Our target is a hemerythrin domain-containing protein from Herbidospora, with this sequence: MDRRTTVEPDQDLDVIIVLTRQHALIRDLFDEVERSQPADRRETFGRLVRLLAVHEEAEEVVVHPVALARLNGGAEIVASRRQEAGHVRELIRRLDPDSPDFTRDLEVLRATVFAHVTAEERYEYAALDSVTSAAERHAMAEGVRETFRH

Our starting minibinder has this sequence: MSEQARDRQRFLEDLVRVARVLRRNPGAYDPAPVRSLLDLWEEYFTEVGPIARRTGDPERVDELAREFEELLREVRAQ

In silico complex, binder last:
Amino acid sequence: MDRRTTVEPDQDLDVIIVLTRQHALIRDLFDEVERSQPADRRETFGRLVRLLAVHEEAEEVVVHPVALARLNGGAEIVASRRQEAGHVRELIRRLDPDSPDFTRDLEVLRATVFAHVTAEERYEYAALDSVTSAAERHAMAEGVRETFRH
Amino acid sequence: MSEQARDRQRFLEDLVRVARVLRRNPGAYDPAPVRSLLDLWEEYFTEVGPIARRTGDPERVDELAREFEELLREVRAQ
């Protein structure tokens, strides 16, 4: 029996699963940038920056409105996530793939991004199941896919 | 240990590793952004540490917490 034909719809189409997979992709791309030869760093880092930007847009468009409307303490949760995203953007602006300091600066960016990602999982995603239906998370997952078409 | 517990512990290890980078490079970053990052990381360690301790390897998490606290004090003193 092919297990993929029996996969629960929530696992394949659940926004929480989609976004958590994006966090894993972000981690993999950080690893790729760290392995890149100097000549390839600008291109590989550019891919990382684009993935981070589209992921953060998906958070802003799809997740934060639900968190604001439905989570206890949602306004504070979203405000914290936005401040963290601001730190990430500031660090990206300072990063230069051609700088002798690039590897050091990339490590700081990595830690800042994964602190942010952990807070998303801890304070937003963990609570979404209790305030959304499966149909709503399915619609949210579609919204996330729409942001990645930009 | 579950995949989530391993991910939490890896995250704490990453925070310690980067705090070591900041400790070794005094003056490499503007003080205000560094202070903001340290506050962010301390907040996350405070929130994630107990969960990682409960769901993963408490001795390892305690070791990371002690080192992180010491590194934060040293970096903030720079």

The structures and binding changes here all reflect a computer model's view of each variant's interface, and none is measured.

We begin with isoleucine in place of Trp41, in the binder's second helix. Predicted target engagement is reduced relative to the starting design, which remains our template, the best design so far. Tryptophan rests against the target's Ala111, while with isoleucine the model cannot place the binder reliably. The smaller side chain may leave a gap that the broad ring fills.

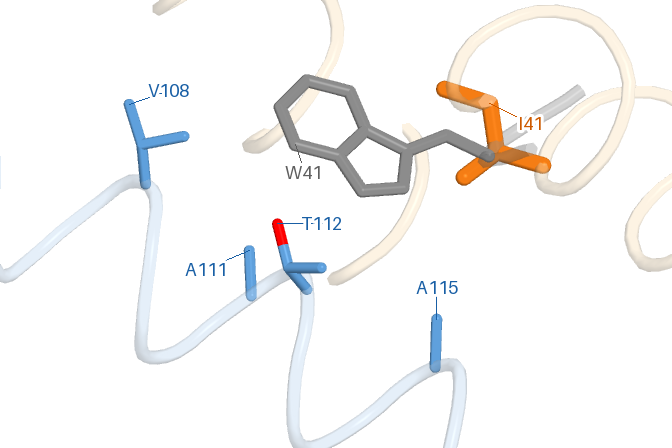
Isoleucine (new side chain, orange) in place of Trp41 (old side chain, gray), with target residues Val108, Ala111, Thr112 and Ala115 in blue. These views use one predicted model apiece and draw its polar contacts as dashes; some don't hold up in repeat predictions, and the text doesn't count them.

Next comes valine in place of Tyr44, on the same helix. Predicted binding far surpasses that of the template. Tyrosine hydrogen-bonds to the target's Glu84 and touches Ala115 and Ala119; valine gives up that bond and sits against Ala115 and Thr118. Elsewhere, binder Ser36 meets target His87, and binder Asn25 stops leaning on target Arg104. Perhaps shedding the bulky ring lets the helices settle together better. This variant becomes the template.

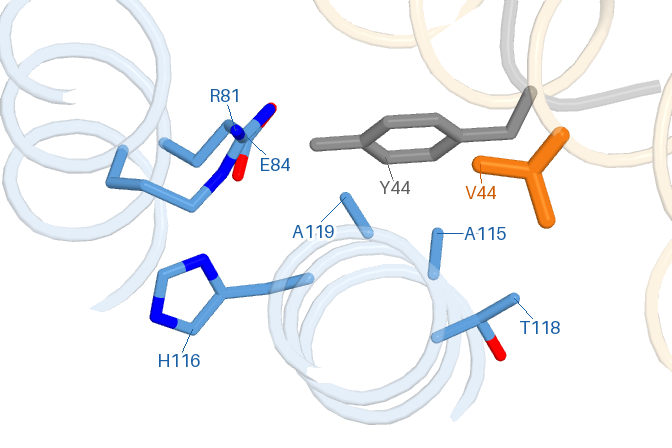
Valine in place of Tyr44, with target residues including Glu84, Ala115, Thr118 and Ala119.

Now take phenylalanine in place of Leu37, also in the second helix. By the model's reckoning, this is a stronger binder than the template. Leucine reaches the target's His87 and Thr112, and the ring adds Leu91 and Val108, probably covering more hydrophobic surface. Binder Leu40 also gains target His116 and binder Glu43 hydrogen-bonds to target Tyr123, though binder Trp41 loses target Val108. We carry Phe37 forward alongside Val44.

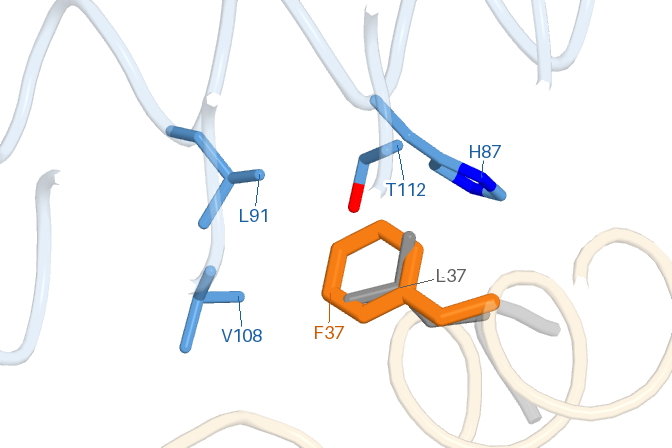
Phenylalanine in place of Leu37, with target His87, Leu91, Val108 and Thr112.

With histidine in place of Trp41, there is reason to expect much weaker binding than the template's. Where tryptophan lies against target Ala111, we now have no dependable arrangement to inspect. Histidine is aromatic but smaller and more polar, which suggests that a ring alone is not enough.

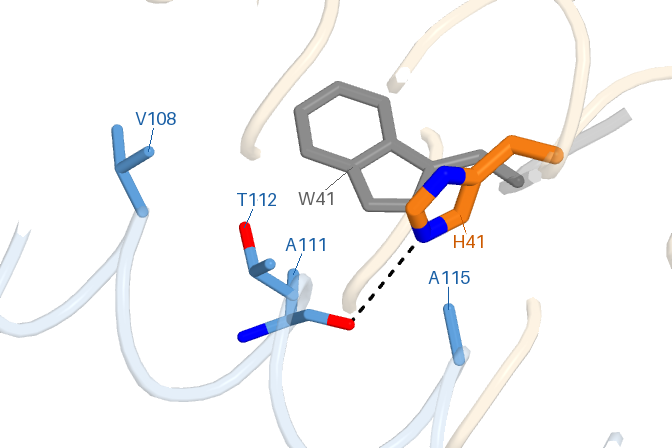
Histidine in place of Trp41, with target Val108, Ala111, Thr112 and Ala115.

Isoleucine in place of Trp41 comes up again, now on the template carrying Phe37 and Val44. In the modelled complex, it binds far less favorably. Tryptophan's contact with target Ala111 again gives way to an uncertain placement, so the neighboring substitutions apparently do not make the large ring dispensable.

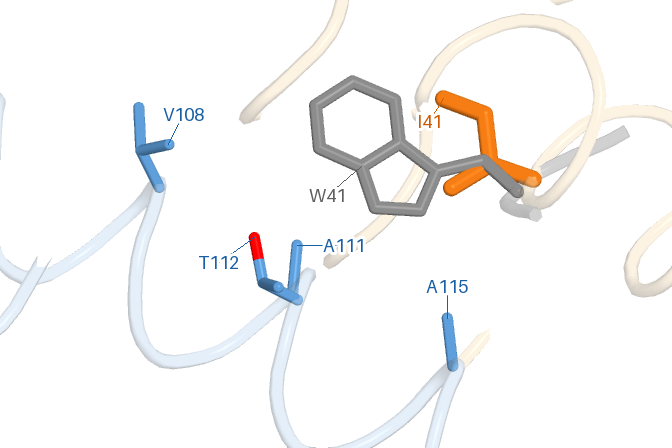
Isoleucine in place of Trp41, shown with target Val108, Ala111, Thr112 and Ala115.

One position earlier, we have glutamate in place of Leu40. The predicted effect on target engagement is a steep reduction. Leucine nestles among the target's Glu84, Ala115 and His116, whereas the variant has no trustworthy docking position. A negative charge would plausibly be repelled by Glu84 and costly to bury.

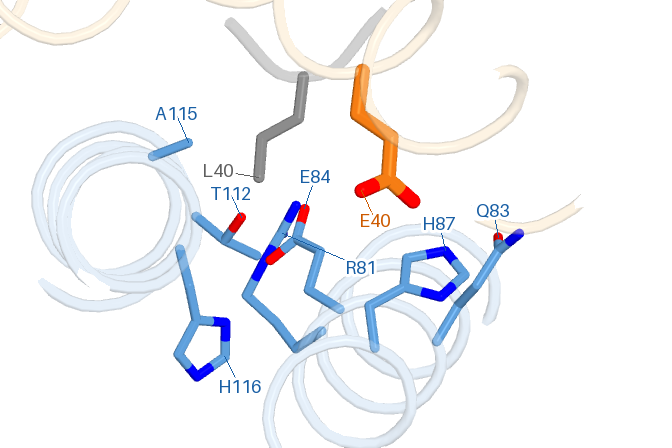
Glutamate in place of Leu40, with target residues including Glu84, Ala115 and His116.

Moving to the loop between the binder's helices, consider phenylalanine in place of Ala28. Computed binding trails the template's by a wide margin. Alanine only grazes target Arg104, and with phenylalanine the model is unsure where the binder sits. The loop may lack room for a ring, though so faint a contact explains little.

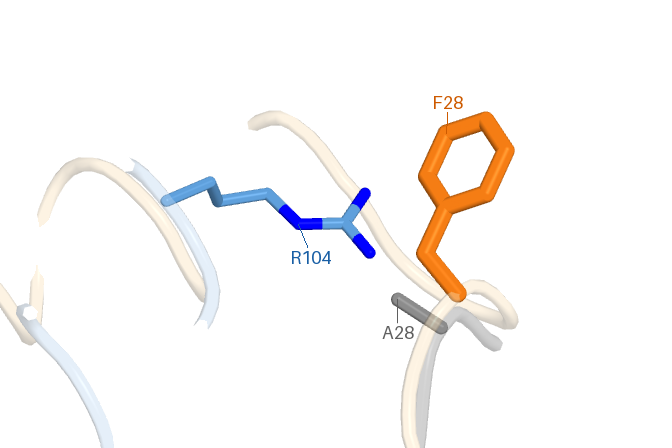
Phenylalanine in place of Ala28, overlaid on the template's pose, with target Arg104.

In the same loop, we put tryptophan in place of Asp30. The model rates this a far weaker binder than the template. Aspartate's salt bridge to target Arg94 disappears, and the binder shifts, with tryptophan against target Val108 and Ala111. Binder Asp14 and Leu15 pick up contacts, but Phe11, Arg17 and Val18 lose theirs with target Ala115, Glu107 and Val108, respectively. The new ring seems to compete for a patch the binder already covers.

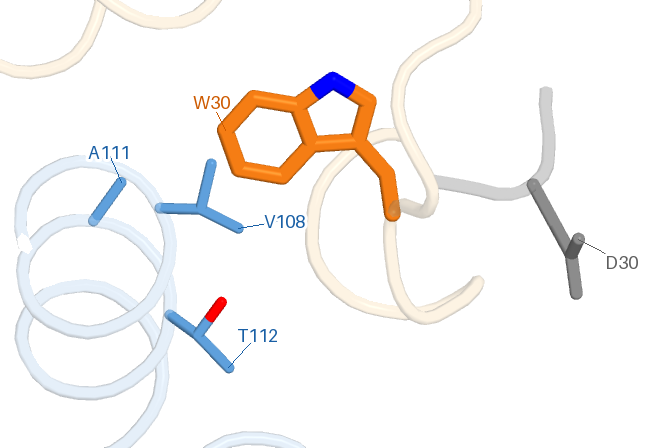
Tryptophan in place of Asp30, with the old binder overlaid on the new pose and target Val108, Ala111 and Thr112.

Back on the second helix, glutamate in place of Val44 is expected to make binding neither appreciably stronger nor weaker. Valine touches the target's Ala115 and Thr118; glutamate touches Ala115 and Ala119 and forms a salt bridge with Arg122. That attraction may just offset the cost of partly burying a charge. Both residues are smaller than tyrosine, so size may matter most here. The template keeps valine.

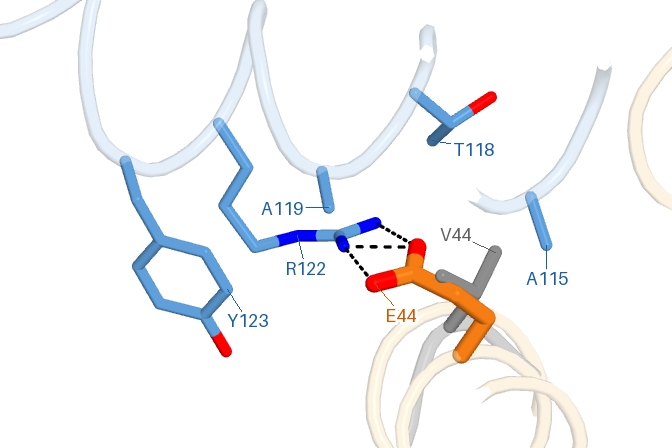
Glutamate in place of Val44, with target Ala115, Thr118, Ala119, Arg122 and Tyr123.

Turn to the first helix, with phenylalanine in place of Leu15. In the computed complex, this variant binds much less favorably than the template. Leucine just brushes target Ala111, while phenylalanine presses against both Ala111 and Ala115. Meanwhile, binder Phe11 loses target Ala115 and meets target Arg27, so the added ring may be crowding out a useful neighbor.

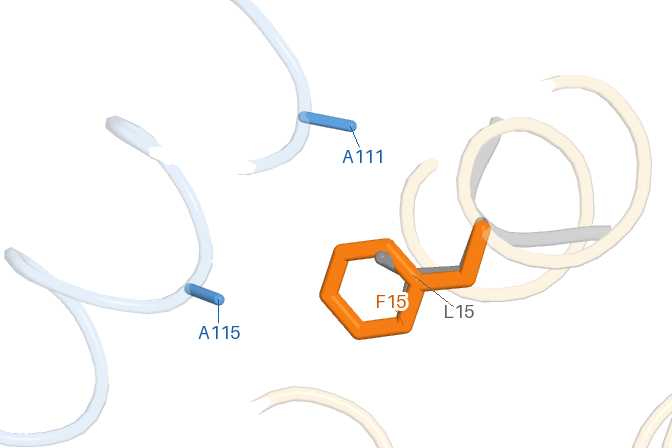
Phenylalanine in place of Leu15, with target Ala111 and Ala115.

The next variant has leucine in place of Trp41. Predicted engagement falls sharply relative to the template. Tryptophan's contact with target Ala111 has no clear counterpart, because the binder's position becomes uncertain. Taken with isoleucine and histidine, this suggests that the site needs something as large and flat as tryptophan.

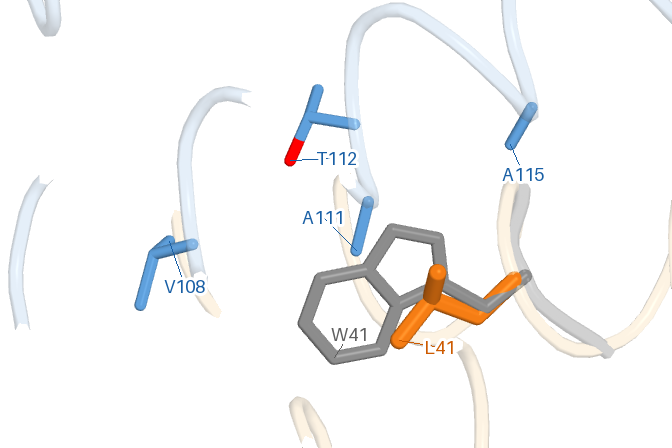
Leucine in place of Trp41, overlaid on the template's pose, with target Val108, Ala111, Thr112 and Ala115.

With threonine in place of Arg17, in the first helix, modelled binding lags far behind the template's. Arginine forms a salt bridge with target Glu107, despite lying near the positive target Arg110. Short, neutral threonine hardly reaches Glu107. The bridge appears to be worth more than any relief from repulsion.

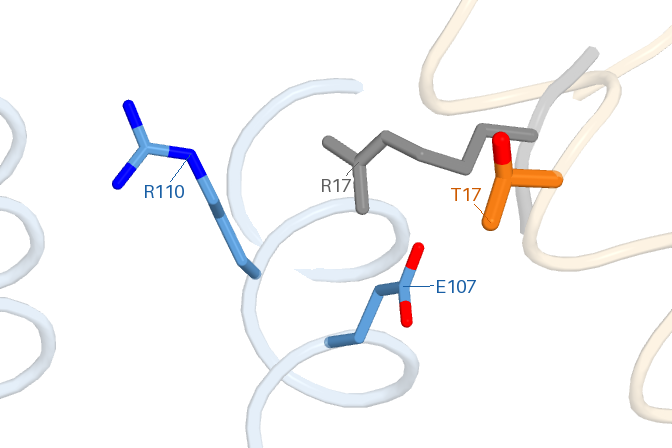
Threonine in place of Arg17, with target Glu107 and Arg110.

We return to the loop for glutamate in place of Tyr29. By the model's estimate, this is a much weaker binder. Tyrosine lies against the target's Leu91, Asp105 and Val108 and hydrogen-bonds to Arg104 and Asp105. The variant cannot be positioned with any certainty; presumably glutamate covers the hydrophobic residues poorly and repels Asp105.

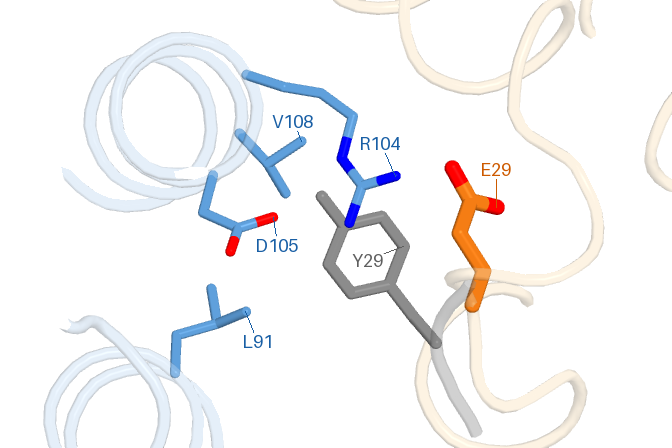
Glutamate in place of Tyr29, overlaid on the template's pose, with target Leu91, Arg104, Asp105 and Val108.

For valine in place of Leu15, we can expect binding far weaker than the template's. Leucine's light touch on target Ala111 gives way to no consistent contact, and binder Leu40 loses target His116. These changes hardly explain so large a drop. Since larger and smaller replacements both fare badly, leucine may help hold the binder's own helices in register.

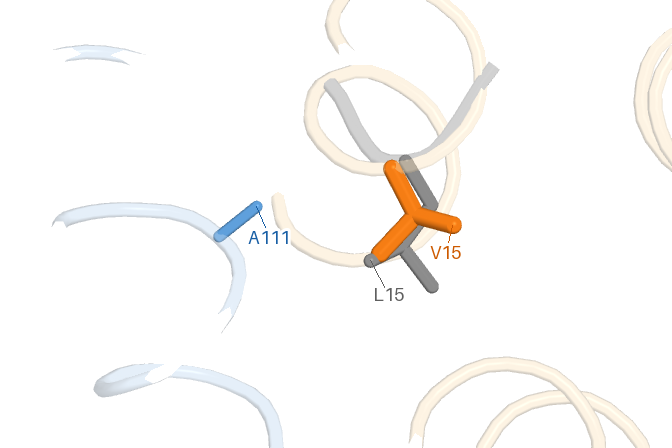
Valine in place of Leu15, with target Ala111.

A helical turn away is isoleucine in place of Phe11. In the predicted complex, it binds less favorably than the template. Phenylalanine lies against the target's Phe114 and Ala115, whereas isoleucine merely skims Arg27 and Thr118. Other losses include the salt bridge from binder Arg17 to target Glu107, so the ring probably steadies this helix on the target.

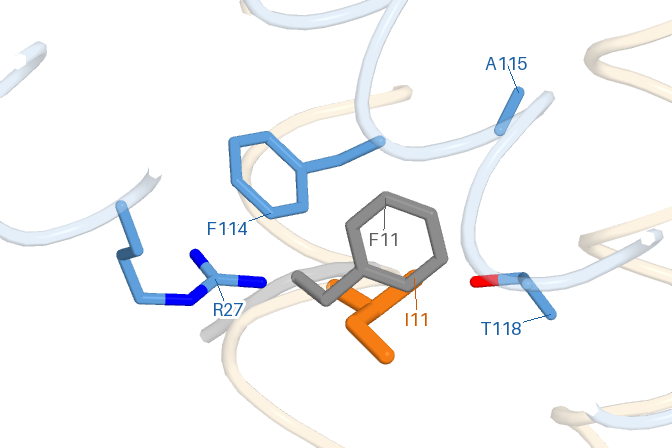
Isoleucine in place of Phe11, with target Arg27, Phe114, Ala115 and Thr118.

Now consider phenylalanine in place of Tyr29. Computed target engagement is greatly reduced. Only a hydroxyl is removed, yet the model no longer settles on a bound arrangement. Tyrosine hydrogen-bonds to the target's Arg104 and Asp105, and a ring that could still cover Leu91 and Val108 seems insufficient without its polar tip.

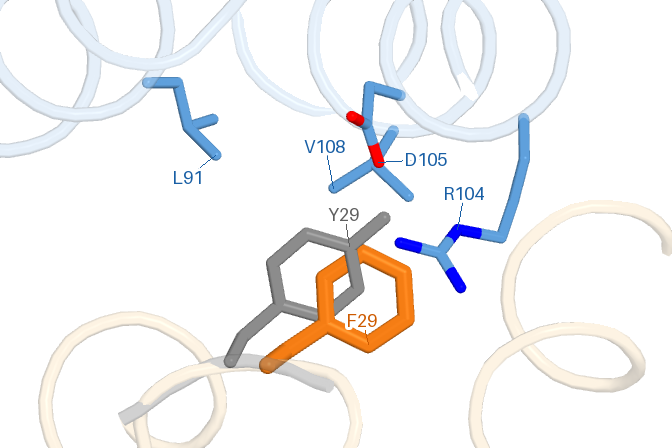
Phenylalanine in place of Tyr29, overlaid on the template's pose, with target Leu91, Arg104, Asp105 and Val108.

With arginine in place of Leu40, predicted binding falls far short of the template's. Leucine's neighbors on the target are Glu84, Ala115 and His116, so you might imagine a new salt bridge to Glu84, but no reliable placement emerges. With both charges disfavored, this spot likely calls for a nonpolar side chain.

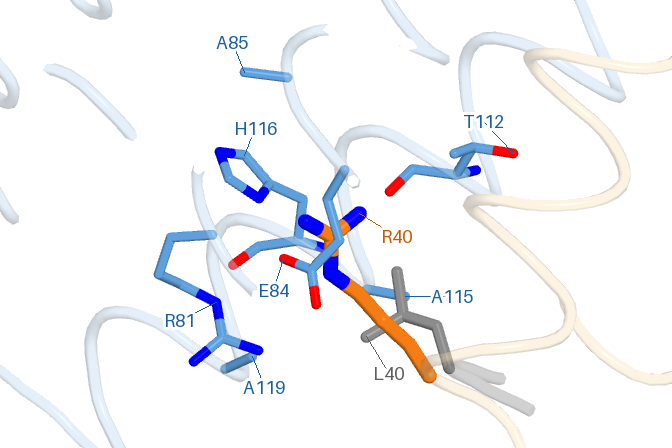
Arginine in place of Leu40, overlaid on the template's pose, with target residues including Glu84, Ala115 and His116.

Near the start of the second helix, we put leucine in place of Pro33. The model judges this a far stronger binder than the template. Proline touches target His87, and leucine keeps that contact while extending to target Glu90. Binder Trp41 trades target Ala111 for Val108, and binder Arg10 comes near the like-charged target Arg110. Longer reach may explain the gain, as may releasing proline's constraint on the backbone. We keep Leu33.

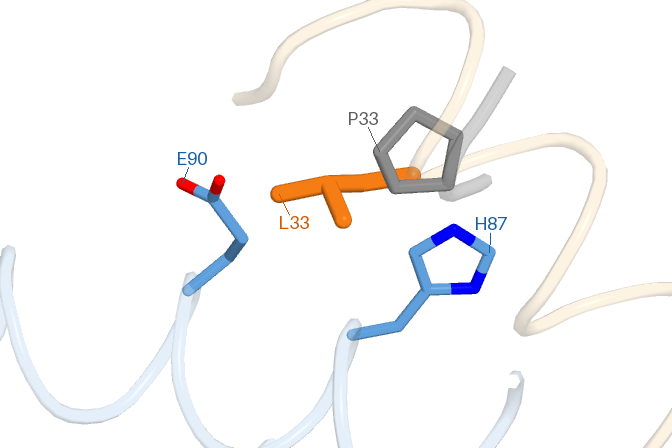
Leucine in place of Pro33, with target His87 and Glu90.

The best design overall carries Leu33, Phe37 and Val44, and is predicted to bind far better than the start: MSEQARDRQRFLEDLVRVARVLRRNPGAYDPALVRSFLDLWEEVFTEVGPIARRTGDPERVDELAREFEELLREVRAQ

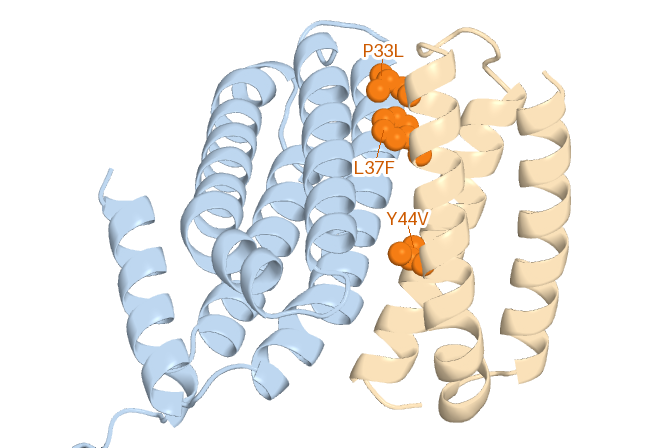
The final complex, with the target pale blue, the binder pale orange and the side chains that differ from the start as orange spheres.

So what does this target want from a binder? The predictions favor a largely hydrophobic face fitted against its helices. On the binder's second helix, that means leucine at 33 beside target His87 and Glu90, phenylalanine at 37 reaching target Leu91 and Val108, leucine at 40, and tryptophan at 41, which in the final design touches target Val108 and hydrogen-bonds to target Thr112. Position 44 does better with something smaller than tyrosine, with valine and glutamate serving about equally.

On the first helix, the predictions favor an aromatic ring at 11 against target Phe114, leucine at 15, and arginine at 17 to pair with target Glu107. In the loop they favor a small residue at 28, tyrosine with its hydroxyl at 29 beside target Asp105, and aspartate over tryptophan at 30.

They advise against a charge at binder position 40, smaller side chains at 17 or 41, resizing position 15, and bulky rings at 28 or 30. Added bulk appears to help where it extends an existing contact, and to hurt where it pushes a well-placed neighbor off the target.